# A nanobody against a Bacteroidota cupin

The surface this nanobody covers combines β-strands with neighboring loops, presenting charged side chains alongside aromatic ones. It belongs to a cupin 2 conserved barrel domain-containing protein from Bacteroidota.

Target sequence: MINIKVKREKMNAVFTKHHLRGLPFDAVIHHFSEKDQHEHIHDHPFSFTTHILKGSYIERIYEIFENGTYKSSEHHRKEGTSHFVPANTIHEIIELPEGECFTVIRPSEWEKETYFYKFEDGKAFKRKWNLRKFRPIG

Starting nanobody: QVQLQESGGGLVEAGGSLRLSCLGSGLDFDDYTMGWFRQAPGKEREFVASIRRRGDSTNYADSVKGRFTISRDNAKNTVYLQMSSLKPEDTAVYYCAGLDLLGNVVWGQGTQVTVSS

All structures and outcomes here come from a computer model: they are plausible, but nobody has measured them. Numbering runs sequentially along each chain, without an antibody scheme. Substitutions are always in the binder, and each mutant is built on, and compared with, the best design so far.

## Mutant 1

Q: Binder Gly35 grazes target Trp110, and Ala97 rests against it. What follows from glycine 35 to serine and alanine 97 to serine?

A: The mutant ranks far worse, and the model cannot place it reliably. Hydroxyl groups may crowd the indole ring or be buried without partners.

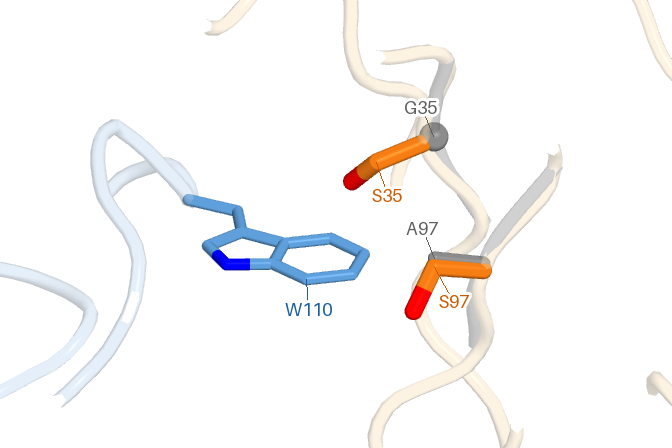
Serines 35 and 97 by target Trp110, overlaid on the earlier pose, with old side chains gray, new ones orange and target residues blue. These views use one predicted model apiece and draw its polar contacts as dashes; some don't hold up in repeat predictions, and the text doesn't count them.

## Mutant 2

Q: Binder Ser50 touches target Trp110 and hydrogen-bonds to its backbone. Asp100 lies near the like-charged target Glu9, to which Asn104 hydrogen-bonds. How do serine 50 to lysine, aspartate 100 to leucine and asparagine 104 to histidine fare?

A: Predicted binding is far weaker, with no dependable pose. Lysine may be too long for the space beside the tryptophan, though its effect is not isolated.

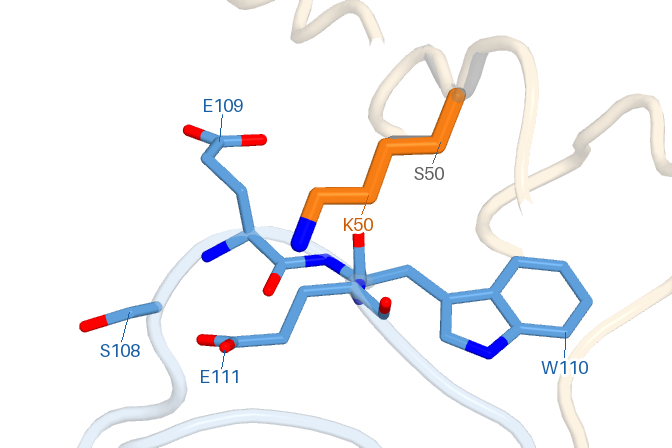
Serine 50 to lysine near target Glu109 and Trp110, overlaid on the earlier pose.

## Mutant 3

Q: Binder Thr33 and Val105 touch target Trp110, and Arg53 forms a salt bridge with target Asp26. What about threonine 33 to aspartate, arginine 53 to phenylalanine and valine 105 to isoleucine?

A: By the model, this mutant is much less likely to bind, and its placement is uncertain. Adding an acid and removing a base probably suits the target's acidic loops poorly.

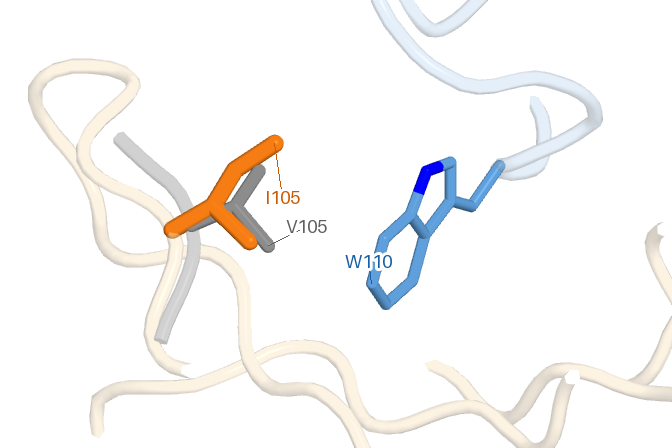
Valine 105 to isoleucine beside target Trp110, overlaid on the earlier pose.

## Mutant 4

Q: Binder Asn59 contacts target Glu109 and the Trp110 backbone, while Leu99 sits against target Pro45, Phe46 and Trp110. What do asparagine 59 to arginine and leucine 99 to methionine do?

A: The modelled interface improves, and both are kept. Arg59 gives up the backbone hydrogen bond but forms a salt bridge with target Glu111, while Met99 retains leucine's partners. The new charge pair may explain the gain, although binder Arg52 loses its bridge to target Glu109.

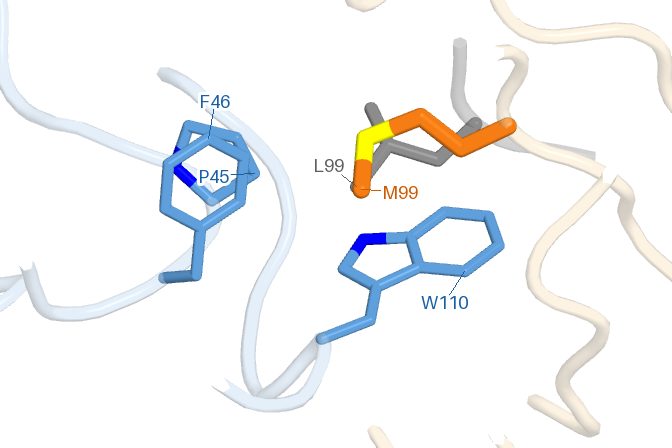
Leucine 99 to methionine among target Pro45, Phe46 and Trp110.

## Mutant 5

Q: Binder Asp31 pairs with target Arg21, and Gly98 brushes target Trp110. What comes of aspartate 31 to leucine and glycine 98 to tyrosine?

A: The pair is predicted to destabilize the complex severely, leaving no trustworthy pose. Leucine cannot form the salt bridge, and tyrosine may not fit where glycine did.

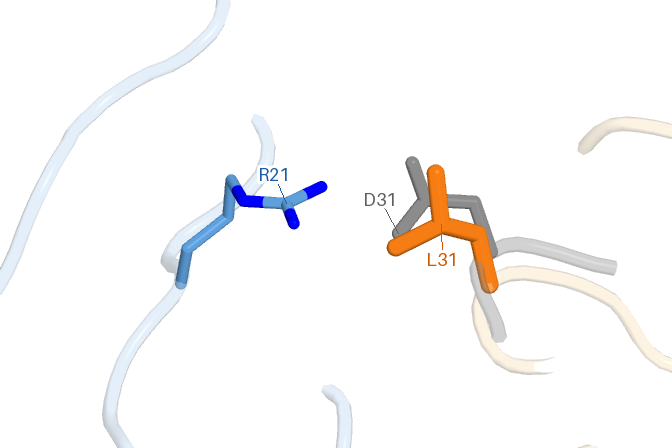
Aspartate 31 to leucine near target Arg21, overlaid on the earlier pose.

## Mutant 6

Q: Binder Asp31 pairs with target Arg21, Arg52 contacts target Pro107, Ser108 and Glu109, and Asn104 hydrogen-bonds to target Glu9. How do aspartate 31 to serine, arginine 52 to tyrosine and asparagine 104 to glycine compare?

A: They rank far worse, without a reliable placement. Several polar contacts are probably lost together.

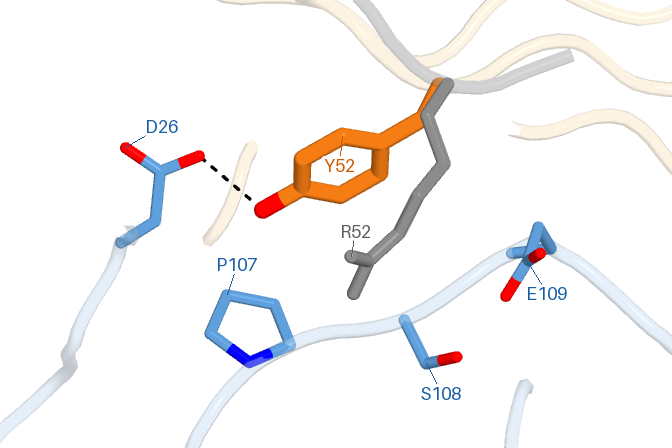
Arginine 52 to tyrosine near target Pro107, Ser108 and Glu109.

## Mutant 7

Q: Binder Leu102 lies across target Glu9, Lys17 and His19, and Val105 meets target Trp110. What follows from leucine 102 to glycine and valine 105 to isoleucine?

A: Predicted binding is much weaker, and the pose is unresolved. Glycine removes the packing against the strands and may loosen CDR3, though Ile105 could contribute.

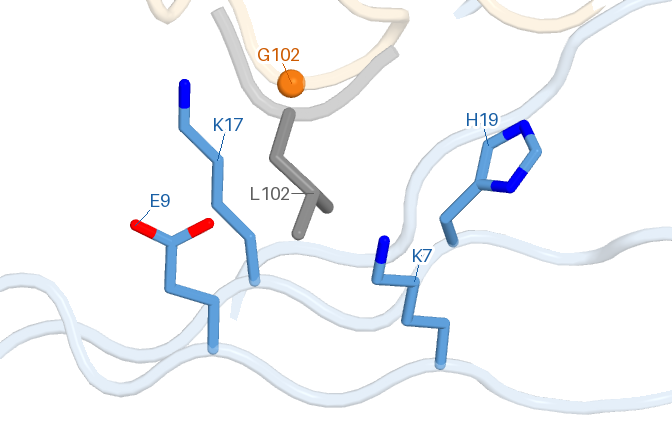
Leucine 102 to glycine by target Lys17 and His19, overlaid on the earlier pose.

## Mutant 8

Q: Binder Thr33 touches target Trp110, Arg54 engages target Asp26 and the Leu23 backbone, and Ser57 hydrogen-bonds to target Glu109. What about threonine 33 to glutamine, arginine 54 to leucine and serine 57 to lysine?

A: The set is predicted to stabilize the complex and is carried forward. Gln33 hydrogen-bonds to the target backbone at Ser108 and Trp110. Lys57 lies against target Glu109, which now pairs with binder Arg59, while Leu54 has no lasting contact. A better grip on this loop plausibly outweighs losing Arg54.

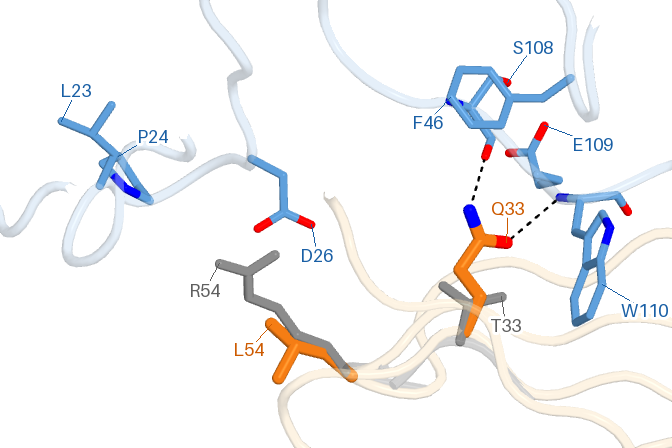
Threonine 33 to glutamine and arginine 54 to leucine, with target Asp26, Ser108 and Trp110.

## Mutant 9

Q: Binder Gly103 skims target Lys17, Asn104 hydrogen-bonds to target Glu9, and Val105 touches target Trp110. What do glycine 103 to leucine, asparagine 104 to histidine and valine 105 to tyrosine do?

A: The mutant ranks better and becomes the best design so far. Leu103 reaches target Phe46, His104 keeps the hydrogen bond and adds packing, and Tyr105 stays against the tryptophan. The larger side chains probably fill the interface more completely. Histidine's presence here suggests it was not mutant 2's main problem.

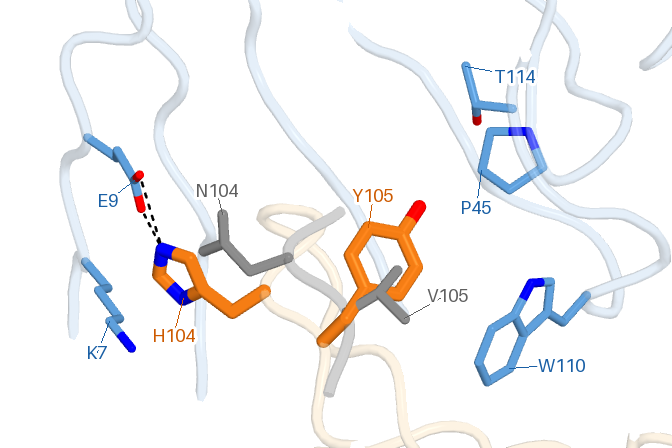
Valine 105 to tyrosine and asparagine 104 to histidine, with target Glu9 and Trp110.

## Mutant 10

Q: Binder Gln33 holds the target backbone at Ser108 and Trp110, Arg53 pairs with target Asp26, and His104 bonds to target Glu9. How do glutamine 33 to asparagine, arginine 53 to tyrosine and histidine 104 to arginine fare?

A: The modelled interface deteriorates sharply. Asn33 seems too short for the backbone hydrogen bonds, and Arg104 hardly meets Glu9 despite its opposite charge. Tyr53 finds target Arg21 and the Gly22 backbone, apparently too little compensation.

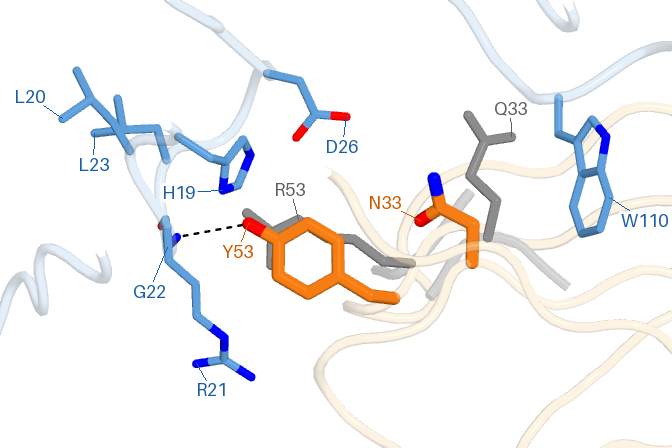
Arginine 53 to tyrosine and glutamine 33 to asparagine, with target Arg21, Asp26 and Trp110.

## Mutant 11

Q: Binder Lys57 rests on target Glu109, and Gly98 grazes target Trp110. What comes of lysine 57 to arginine and glycine 98 to serine?

A: Binding is much less likely, by the model. Arg57 gains a salt bridge to Glu109 as binder Arg59 loses its own, and Ser98 makes only faint contact. These contacts do not explain so large a drop; the CDR3 backbone may need glycine.

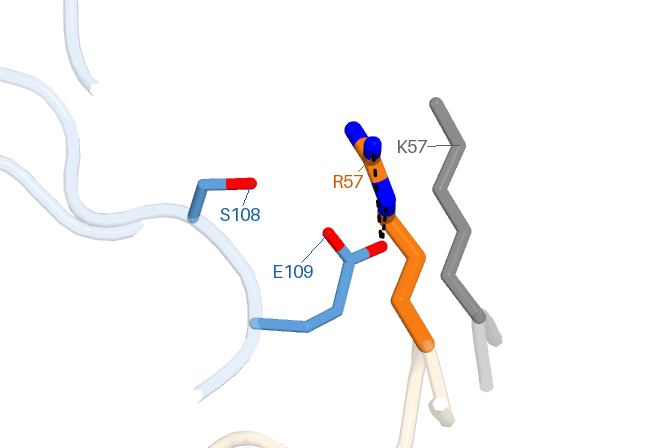
Lysine 57 to arginine beside target Ser108 and Glu109.

## Mutant 12

Q: Binder Gln33 and Lys57 contact target Glu109 and, through Gln33, the neighboring backbone, while Leu103 touches target Phe46. What about glutamine 33 to threonine, lysine 57 to serine and leucine 103 to glycine?

A: Restoring these starting residues ranks worse. Ser57 regains its hydrogen bond to Glu109, but position 33's backbone bonds, the Phe46 contact at 103 and binder Arg59's bridge to Glu109 disappear. Together, these probably mattered more.

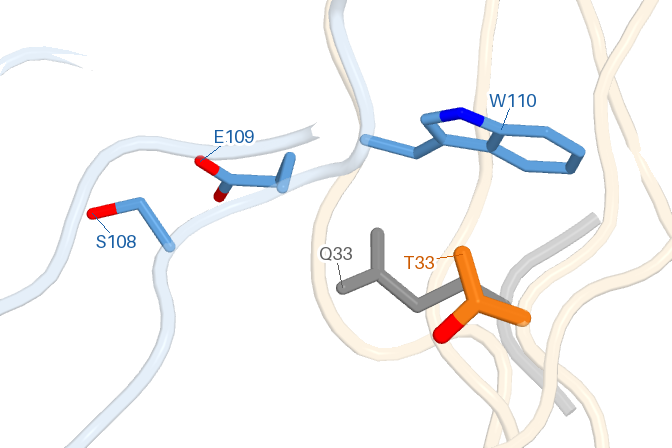
Glutamine 33 to threonine by target Ser108, Glu109 and Trp110.

## Mutant 13

Q: Binder Asp28 brushes target Arg21, Ser50 bonds to the target backbone at Trp110, and Arg59 pairs with target Glu109 and Glu111. What follows from aspartate 28 to phenylalanine, serine 50 to arginine and arginine 59 to tyrosine?

A: Predicted binding is far weaker, and no convincing pose emerges. As in mutant 2, a long side chain at 50 may crowd the tryptophan, and Tyr59 cannot form salt bridges.

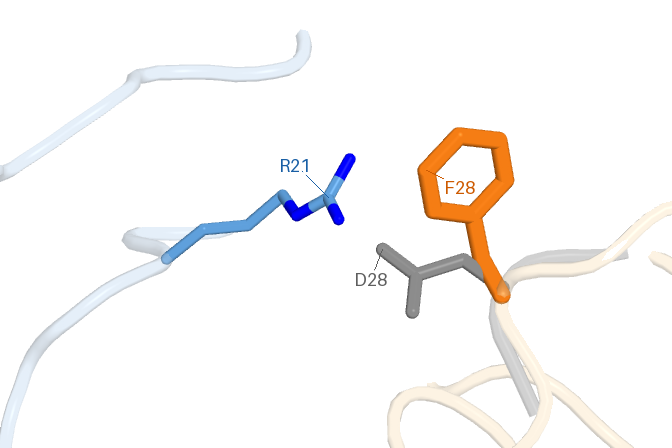
Aspartate 28 to phenylalanine near target Arg21, overlaid on the earlier pose.

## Mutant 14

Q: Binder Asp31, Leu103 and Tyr105 meet target Arg21, Phe46 and Trp110, respectively. What do aspartate 31 to glutamate, leucine 103 to tyrosine and tyrosine 105 to arginine do?

A: They are predicted to destabilize the complex greatly. Each keeps its partner, while Tyr103 adds target Lys17 and Arg105 hydrogen-bonds to target Thr114. Some contacts elsewhere shift, but the cause is unclear; burying a charge beside the indole may be costly.

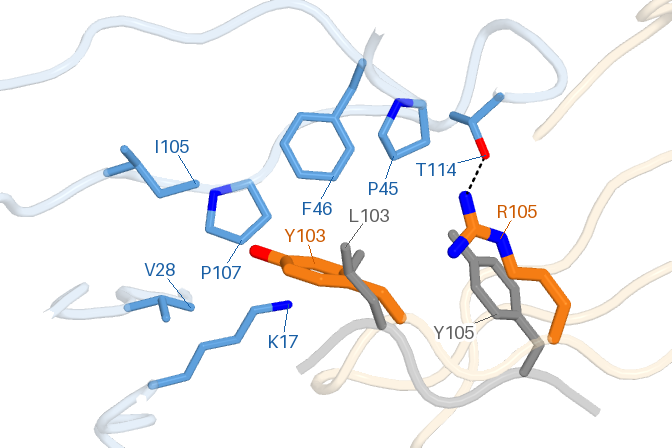
Leucine 103 to tyrosine and tyrosine 105 to arginine, with target Lys17, Phe46 and Thr114.

## Mutant 15

Q: Binder Asp28 grazes target Arg21, and Arg59 pairs with target Glu109 and Glu111. How do aspartate 28 to tyrosine and arginine 59 to asparagine compare?

A: The modelled interface deteriorates. Tyr28 finds no stable partner, and Asn59 trades the salt bridges for a hydrogen bond to the target backbone at Trp110. With mutant 4, this suggests that positive charge helps at 59.

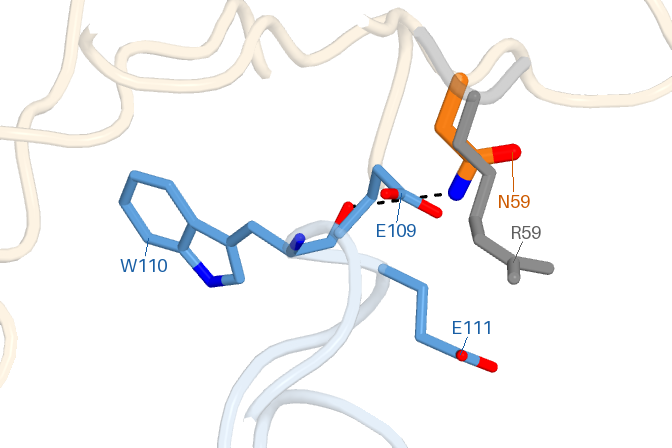
Arginine 59 to asparagine by target Glu109, Trp110 and Glu111.

## What this target wants

The best design overall is mutant 9, which includes the substitutions of mutants 4 and 8. It ranks far better than the start, with a confidently predicted interface.

Final nanobody: QVQLQESGGGLVEAGGSLRLSCLGSGLDFDDYQMGWFRQAPGKEREFVASIRRLGDKTRYADSVKGRFTISRDNAKNTVYLQMSSLKPEDTAVYYCAGMDLLLHYVWGQGTQVTVSS

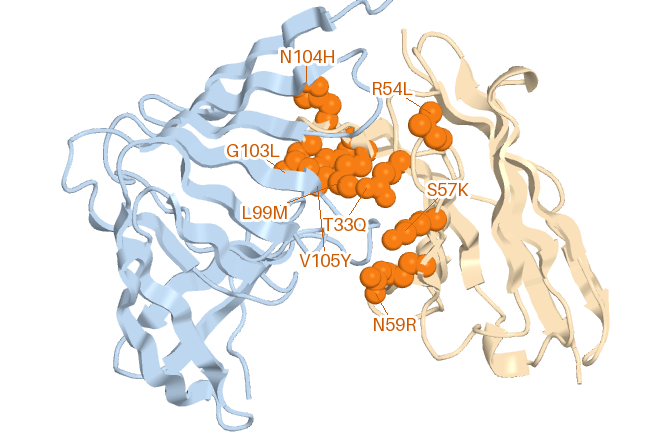
The final complex, with the target pale blue, the binder pale orange and changed side chains as orange spheres.

The predictions favor enclosing target Trp110 with binder Phe37, Phe47, Met99 and Tyr105, while keeping positions 35, 50, 97 and 98 small. Glutamine at binder position 33 has the reach to hydrogen-bond to that loop's backbone.

Around this core, the model favors complementary charges: binder Arg59 with target Glu109 and Glu111, Arg45 with target Glu113, Arg53 with target Asp26, and Asp31 with target Arg21. In CDR3, it favors leucines at 101 to 103 against the target's strands and Phe46, and His104 against target Glu9.

Because substitutions came in groups, individual contributions remain uncertain. The predictions argue against crowding the tryptophan, stripping CDR3 side chains and assuming that any added arginine will help.